User: The target is a C-type lysozyme inhibitor domain-containing protein from Metallibacterium scheffleri, possibly just one domain of it: MRVDWADNRCAAQTGVGTAKFIWQVAQPVKGSTELYVRSPPGPQTLFAAGGQQGSAVTGAWVQAGQEFTLRTHDGRELAIVRMRYTPCQ

The starting binder is a nanobody: QVQLVESGGGLVQPGGSLRLSCAASGSTLRFYTIGWYRQAPGEQRESVASMTDNGHTSYADSVKGRFTISRDNAKNTVALQMNSLKPEDTAVYYCHAANFTGDGPSQYWGQGTQVTVSS

The two are predicted to dock like this:
């Protein structure tokens, strides 16, 4: 799974941004893939769904430290990304 | 700003059924991802059932085939039909709604309703 800040957001201290997620699973997947978001220590919540591949774009609410977890529909975790800001110059 | 209020919890015997309802106010849930979550004492809040705005559903393995999430956009409500209840389903159940494509606050939680499954 690959993730990019869709608005080229740098870490201006307390900002939020938009993010773009793109995934393609190498192994055959039965059913859907699901992308979850978590703001630790809170629970995972379903953000998006796809199949063997998928993509999703957020609104302007993403912060550094949020975790995005890609899972199969039957609950197998495929990837985890923890969001980080690029330092502002 | 969205407010969520759950109802329909209570005490039920193993094997019984309950239907939880969640009424939303302040905005329509039409474009929201909706869900039900539960938390037992001493445990973390966990996902039970979710539905995206385009109708994709996801269920925890422990409830598949027994629980069904639904939404009614005309009434601005979310429901969870719970069948074949087990003691391990005992928890506080929370309604959740999220607008992941909008700006500002993305997620809202209800106050919770207690479900107790006991002989």
């Amino acid at each position: 799974m690959r993730v990019d800040w869709a608005d080229n957001r740098c870490a201006a201290q307390t900002g939020v941004g938009t993010a773009k997620f793109i995934w393609q699973v190498a192994q055959p997947v039965k059913g859907s893939t699901e992308l979850y978001v978590r703001s630790p220590p809170g629970p995972q919540t379903l953000f998006a769904a796809g199949g063997q591949q998928g993509s999703a774009v957020t609104g302007a609410w993403v912060q550094a430290g949020q975790e995005f977890t890609l899972r199969t529909h039957d609950g197998r975790e495929l990837a985890i990304v923890r969001m980080r800001y690029t330092p502002c110059q | 700003q969205v407010q969520l209020v759950e109802s329909g919890g209570g005490l039920v015997q193993p094997g019984g059924s309950l239907r939880l309802s969640c009424a939303a106010s302040g905005s329509t849930l039409r474009f929201y991802t909706i869900g039900w979550y539960r938390q037992a004492p001493g445990e973390q809040r966990e996902s039970v059932a979710s539905m995206t705005d385009n109708g994709h559903t996801s269920y925890a393995d422990s409830v598949k085939g027994r629980f069904t999430i639904s939404r009614d956009n005309a009434k601005n409500t979310v429901a969870l039909q719970m069948n074949s209840l087990k003691p391990e389903d005992t928890a506080v159940y929370y309604c959740h709604a999220a607008n992941f494509t909008g700006d500002g606050p993305s997620q809202y939680w209800g106050q919770g309703t207690q479900v107790t499954v006991s002989s």

Where do they meet?

Model: The site spans target strand residues, including Glu34, Tyr36, Val37 and Thr45 to Ala49, and nearby loops, including Gly59 to Trp61. Numbering is sequential along each chain, with no antibody scheme. All structures here are computed, and every verdict on binding is a prediction drawn from the modeled interface rather than a measurement.

The binder's CDR2 lies over target Glu34, Tyr36, Leu46 and Ala49. In CDR3, Phe100 nestles among target Val37, Leu46, Phe47 and Trp61, while its backbone hydrogen-bonds to Gly59 and Trp61. The binder's Tyr37, Arg45, His96 and Trp109 cover target Pro43 and Thr45.

User: What happens with T28S in CDR1 and G102D in CDR3?

Model: This mutant underperforms in silico. Binder position 28 stays clear of the target either way. Gly102 grazes target Gly59, Ala60 and Trp61, whereas Asp102 loses that proximity, and the binder docks differently. The loop may need glycine's flexibility, but the pair doesn't isolate either substitution.

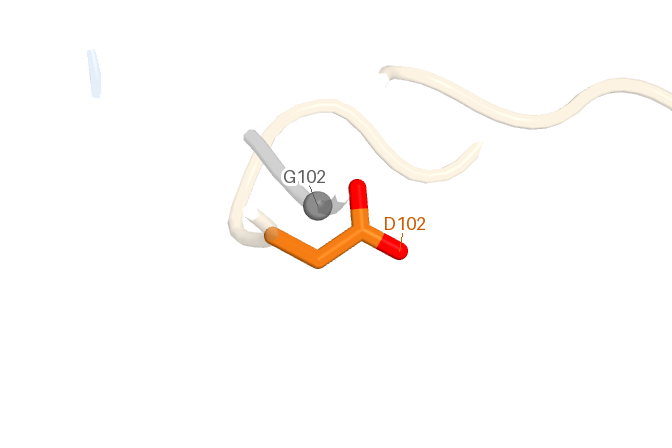
G102D, with the old binder laid onto the new pose and the old side chain gray, the new orange; target residues, blue in these close-ups, are too distant to be drawn. The close-ups each come from a single predicted structure, whose polar contacts are dashed; the text counts only contacts that most of the models share.

User: How about S58M in CDR2?

Model: It is expected to be a weaker binder. The binder's Ser58 hydrogen-bonds to target Glu34 and Tyr36. Methionine rests against the same residues without those bonds, and its bulk may suit this polar spot poorly.

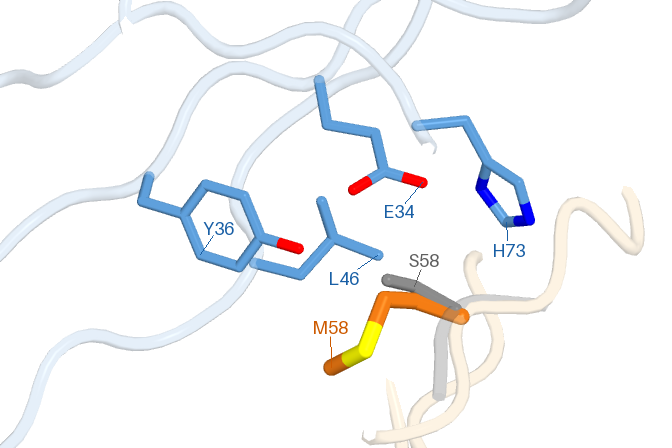
S58M with target Glu34, Tyr36, Leu46 and His73.

User: And H56R, also in CDR2?

Model: It is predicted to be strongly deleterious. The binder's His56 hydrogen-bonds to target Glu34 and leans on Ala49, but the arginine mutant has no reliable placement. Although a positive charge near glutamate looks attractive, a long, flexible chain may be a poor replacement for a flat ring.

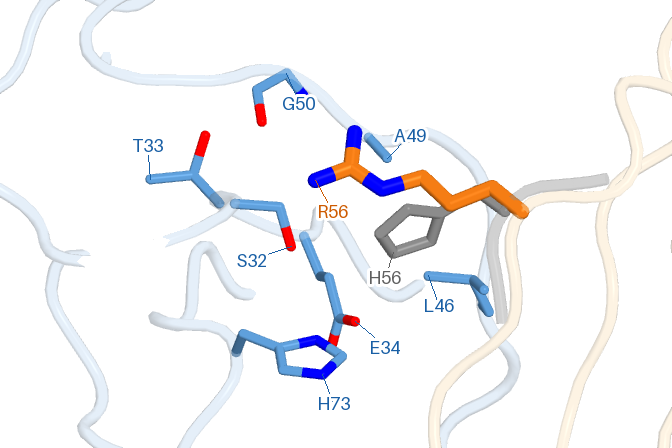
H56R laid onto the earlier design's pose, near target Ser32, Glu34, Ala49 and His73.

User: What about T52S in CDR2 with N99R in CDR3?

Model: The pair underperforms by a wide margin in silico. Originally the binder's Thr52 sits against target Leu46, and its Asn99 skims target Trp61. The mutant's docking is too uncertain to read contacts from. Serine gives up a methyl group and arginine adds bulk and charge, so either could be responsible.

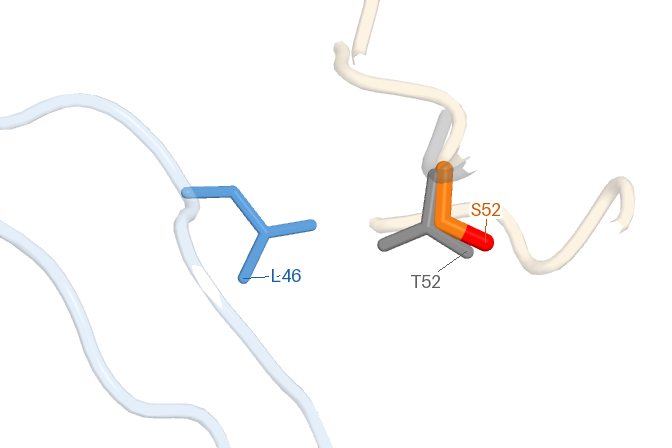
T52S laid onto the earlier design's pose, beside target Leu46.

User: How does D103L in CDR3 fare?

Model: This substitution is predicted to be deleterious. The binder's Asp103 touches target Ala60 and hydrogen-bonds to its backbone, while leucine only brushes Ala60 and Trp61. Other contacts shift: binder Pro105 replaces Ser106 against target Trp61, binder Phe100 reaches target Thr45, and binder Tyr37 leaves Thr45 to bond with the target's Gln44 backbone. Leucine seems to offer too little in exchange for aspartate's contacts.

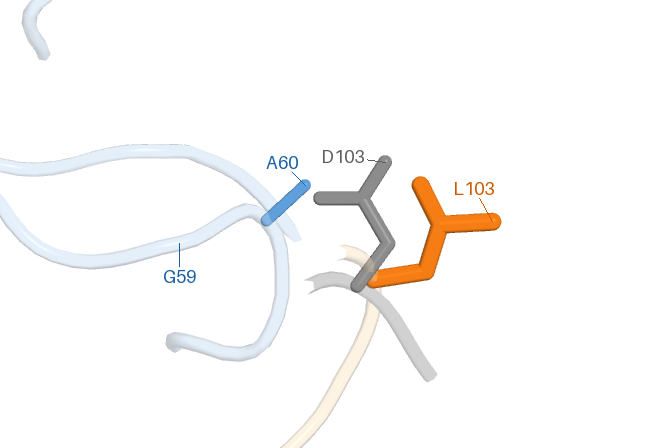
D103L with target Gly59 and Ala60.

User: What does T52W do?

Model: A much weaker binder is expected. The contact between binder Thr52 and target Leu46 gives way to a complex that cannot be modeled with confidence. Tryptophan's double ring is probably too large for the space against this strand.

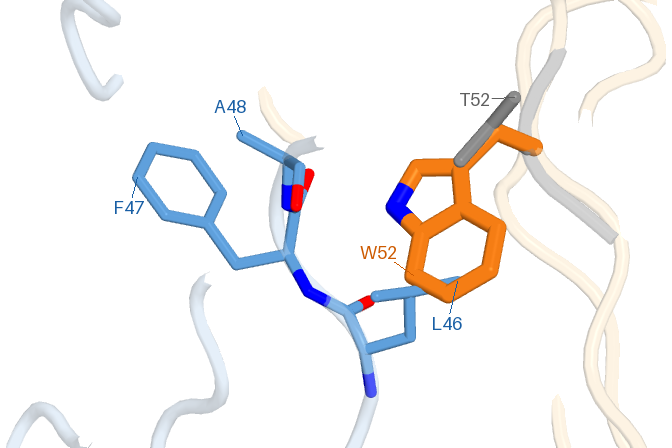
T52W laid onto the earlier design's pose, with target Leu46, Phe47 and Ala48.

User: And T33V in CDR1 together with T52V?

Model: This mutant underperforms in silico. Both binder threonines adjoin target Leu46, Thr33 only lightly, and with the valines no dependable binding mode emerges. Valine keeps threonine's shape but lacks its hydroxyl, so it adds greasiness without reach. Which substitution does the damage is unresolved.

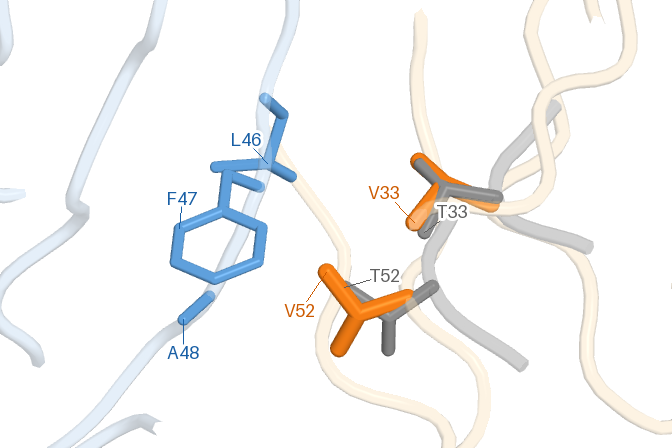
T52V and T33V with target Leu46, Phe47 and Ala48.

User: What about N54S and H56Y in CDR2?

Model: Together they outperform the starting sequence in silico, and this mutant becomes the working design. Binder position 54 makes no lasting contact as either residue. Tyr56 keeps histidine's hydrogen bond to target Glu34 and its contact with Ala49, adds a bond to Ser32, and spreads against Ser32, Glu34 and Leu46. A larger ring with a polar tip plausibly suits this mixed surface, though a contribution from N54S can't be excluded.

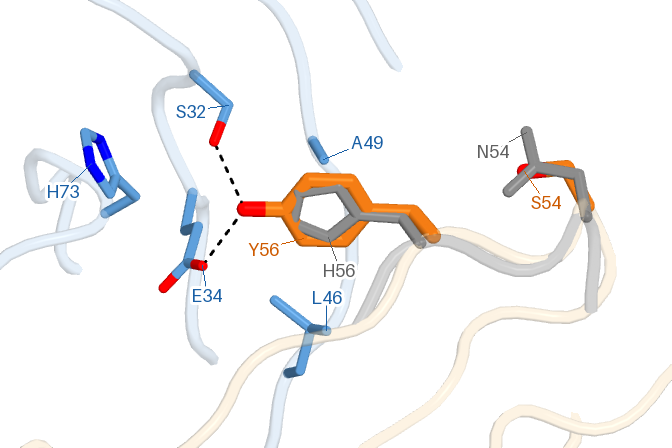
H56Y and N54S with target Ser32, Glu34, Leu46, Ala49 and His73.

User: How does T52L do on that background?

Model: It is expected to be a stronger binder, so Leu52 joins Ser54 and Tyr56 in the working design. Where threonine meets only target Leu46, leucine also reaches Ala48. It appears long enough to cover this hydrophobic patch without tryptophan's bulk.

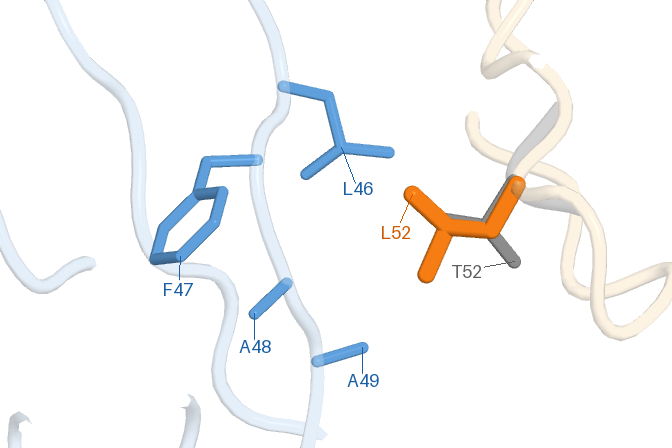
T52L with target Leu46, Phe47, Ala48 and Ala49.

User: What about P105M in CDR3?

Model: The substitution is predicted to be neutral and isn't kept. Unlike the binder's Pro105, methionine settles against target Trp61. However, binder Ser106 loses that tryptophan, and binder Asp103 loses its bond to target Ala60. The binder's Tyr37 also trades packing against target Thr45 for a contact with Pro43 and hydrogen bonds to Thr45 and the Gln44 backbone. Gains and losses seem to cancel.

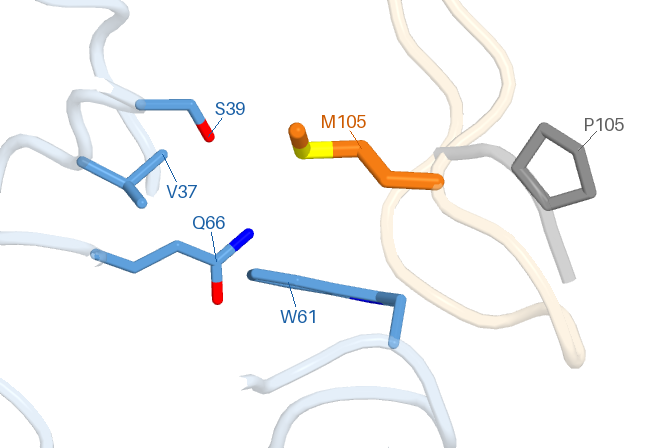
P105M with target Val37, Ser39, Trp61 and Gln66.

User: And if D103Y accompanies P105M?

Model: That mutant matches the working design in silico, so nothing changes. Binder Tyr103 exchanges aspartate's hydrogen bond for packing against target Val16 and Ala60, and Met105 again displaces Ser106 at target Trp61. The binder's Tyr37 shifts toward target Pro43 and Gln44, and its Phe100 gains target Thr45. Binder Gln107, which bonds to Thr45 in the working design, loses that bond. The interface is rearranged with no evident net gain.

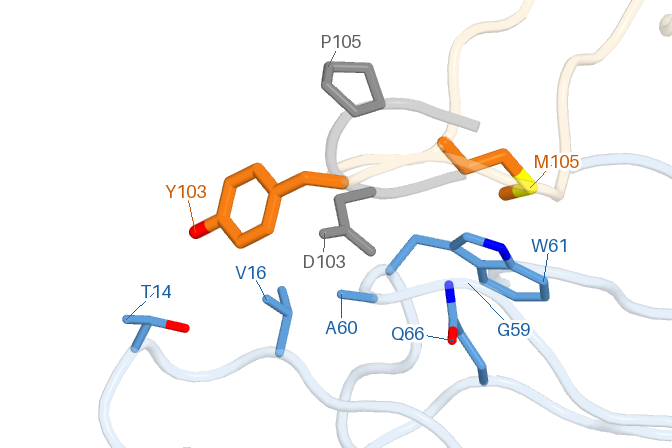
D103Y and P105M with target residues including Val16, Ala60 and Trp61.

User: What about L29I in CDR1 with S58A?

Model: Binding is expected to be about the same, and neither is retained. Binder position 29 stays off the interface. In the working design, binder Ser58 hydrogen-bonds to target Glu34, whereas alanine just skirts Glu34, Tyr36 and Leu46. The bond therefore looks dispensable here, which suggests methionine's earlier problem has more to do with size.

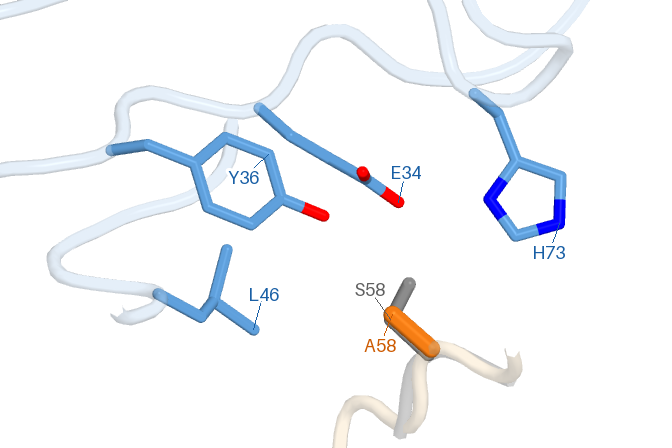
S58A with target Glu34, Tyr36, Leu46 and His73.

User: How about D103Y with S106L, both in CDR3?

Model: The combination is predicted to be neutral, and the working design stands. Binder Leu106 contacts target Trp61 as serine does, while Tyr103 only grazes target Ala60, without aspartate's bond. The binder's Tyr37 gains target Pro43, but its Gly104 loses a backbone bond to Ala60 and its Gln107 leaves target Thr45. The contacts don't explain why these losses cost so little.

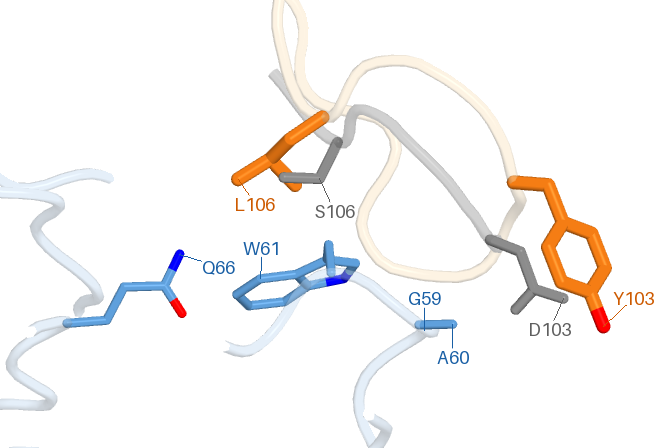
S106L and D103Y with target Gly59, Ala60, Trp61 and Gln66.

User: What do S50D and L52S in CDR2 do?

Model: They are predicted to be severely deleterious. In the working design, binder Ser50 and Leu52 both touch target Leu46, with Leu52 extending to Ala48. The mutant finds no convincing fit. Putting a charge beside a hydrophobic patch and stripping away its leucine cover could each be costly.

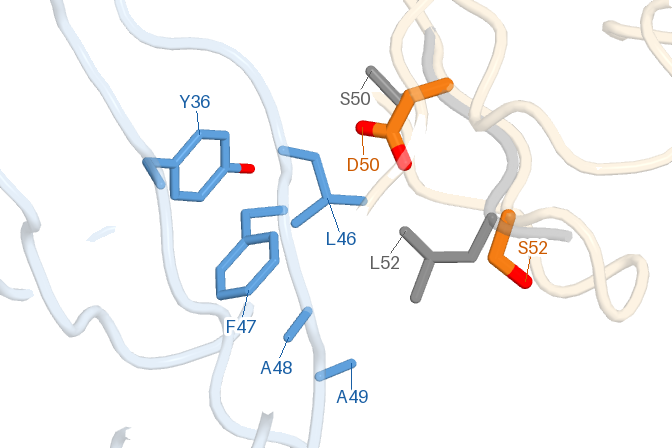
L52S and S50D laid onto the earlier design's pose, with target Tyr36 and Leu46 to Ala49.

User: What about T28S by itself?

Model: It performs on a par with the working design in silico and isn't adopted. Neither side chain at binder position 28 engages the target. This points to G102D as the likelier culprit in the earlier pair, although the background differs.

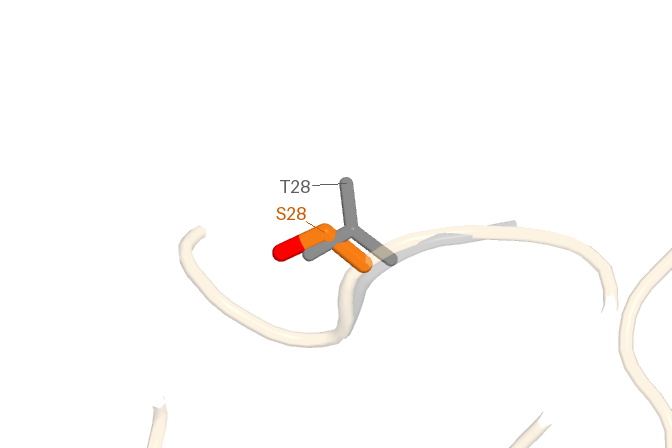
T28S, with no target residue near enough to be drawn.

User: And Y56G with S58G?

Model: This mutant is expected to be a weaker binder. In the working design, binder Tyr56 hydrogen-bonds to target Ser32, Glu34 and His73 and lies against Leu46 and Ala49, while Ser58 bonds to Glu34. Gly56 holds none of these, Gly58 merely brushes target Ala49, and the binder reorients. Losing the ring probably matters most, though the glycines may also loosen CDR2.

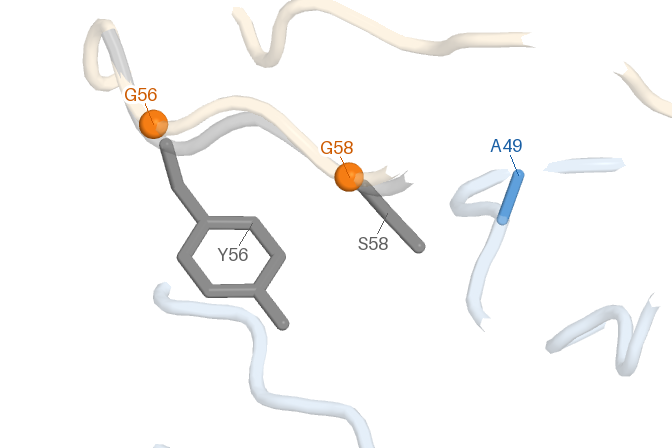
Y56G and S58G near target Ala49, with the old binder laid onto the new pose.

User: Which design comes out best overall?

Model: The working design, carrying T52L, N54S and H56Y, far outperforms the start in silico, with a moderately confident predicted interface. Its sequence is: QVQLVESGGGLVQPGGSLRLSCAASGSTLRFYTIGWYRQAPGEQRESVASMLDSGYTSYADSVKGRFTISRDNAKNTVALQMNSLKPEDTAVYYCHAANFTGDGPSQYWGQGTQVTVSS

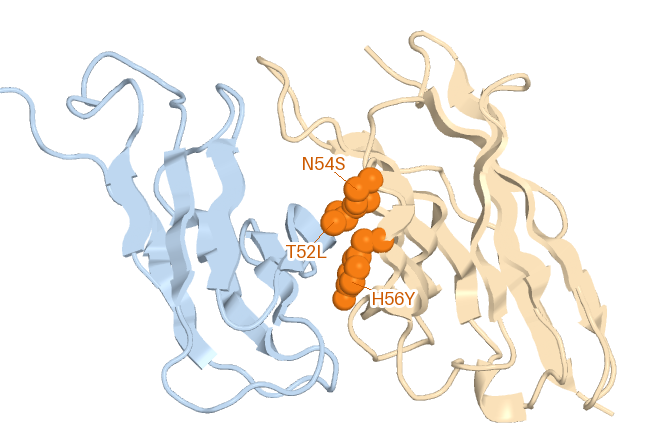
The whole final complex, with the target pale blue, the binder pale orange and side chains that differ from the start as orange spheres.

User: So what does this target want from a binder?

Model: The predictions favor a CDR2 with a mid-sized hydrophobic side chain, leucine, at position 52 over target Leu46 and Ala48. At 56 they favor tyrosine, whose ring and hydroxyl suit the surface around target Ser32, Glu34 and His73. At 58, a small serine or alanine appears sufficient.

Binder Phe100 is central to the modeled interface, among target Val37, Leu46, Phe47 and Trp61, and binder Tyr37, Arg45, His96 and Trp109 cover target Pro43 and Thr45. None of these is varied, so their importance is inferred from contacts alone. Larger hydrophobic side chains at binder 103, 105 and 106 bring no predicted gain.

The predictions argue against tryptophan at binder 52, arginine at 56, methionine at 58 and leucine at 103. On the less direct evidence of paired substitutions, they also disfavor serine or valine at 52, aspartate at 50 or 102, and glycines at 56 and 58.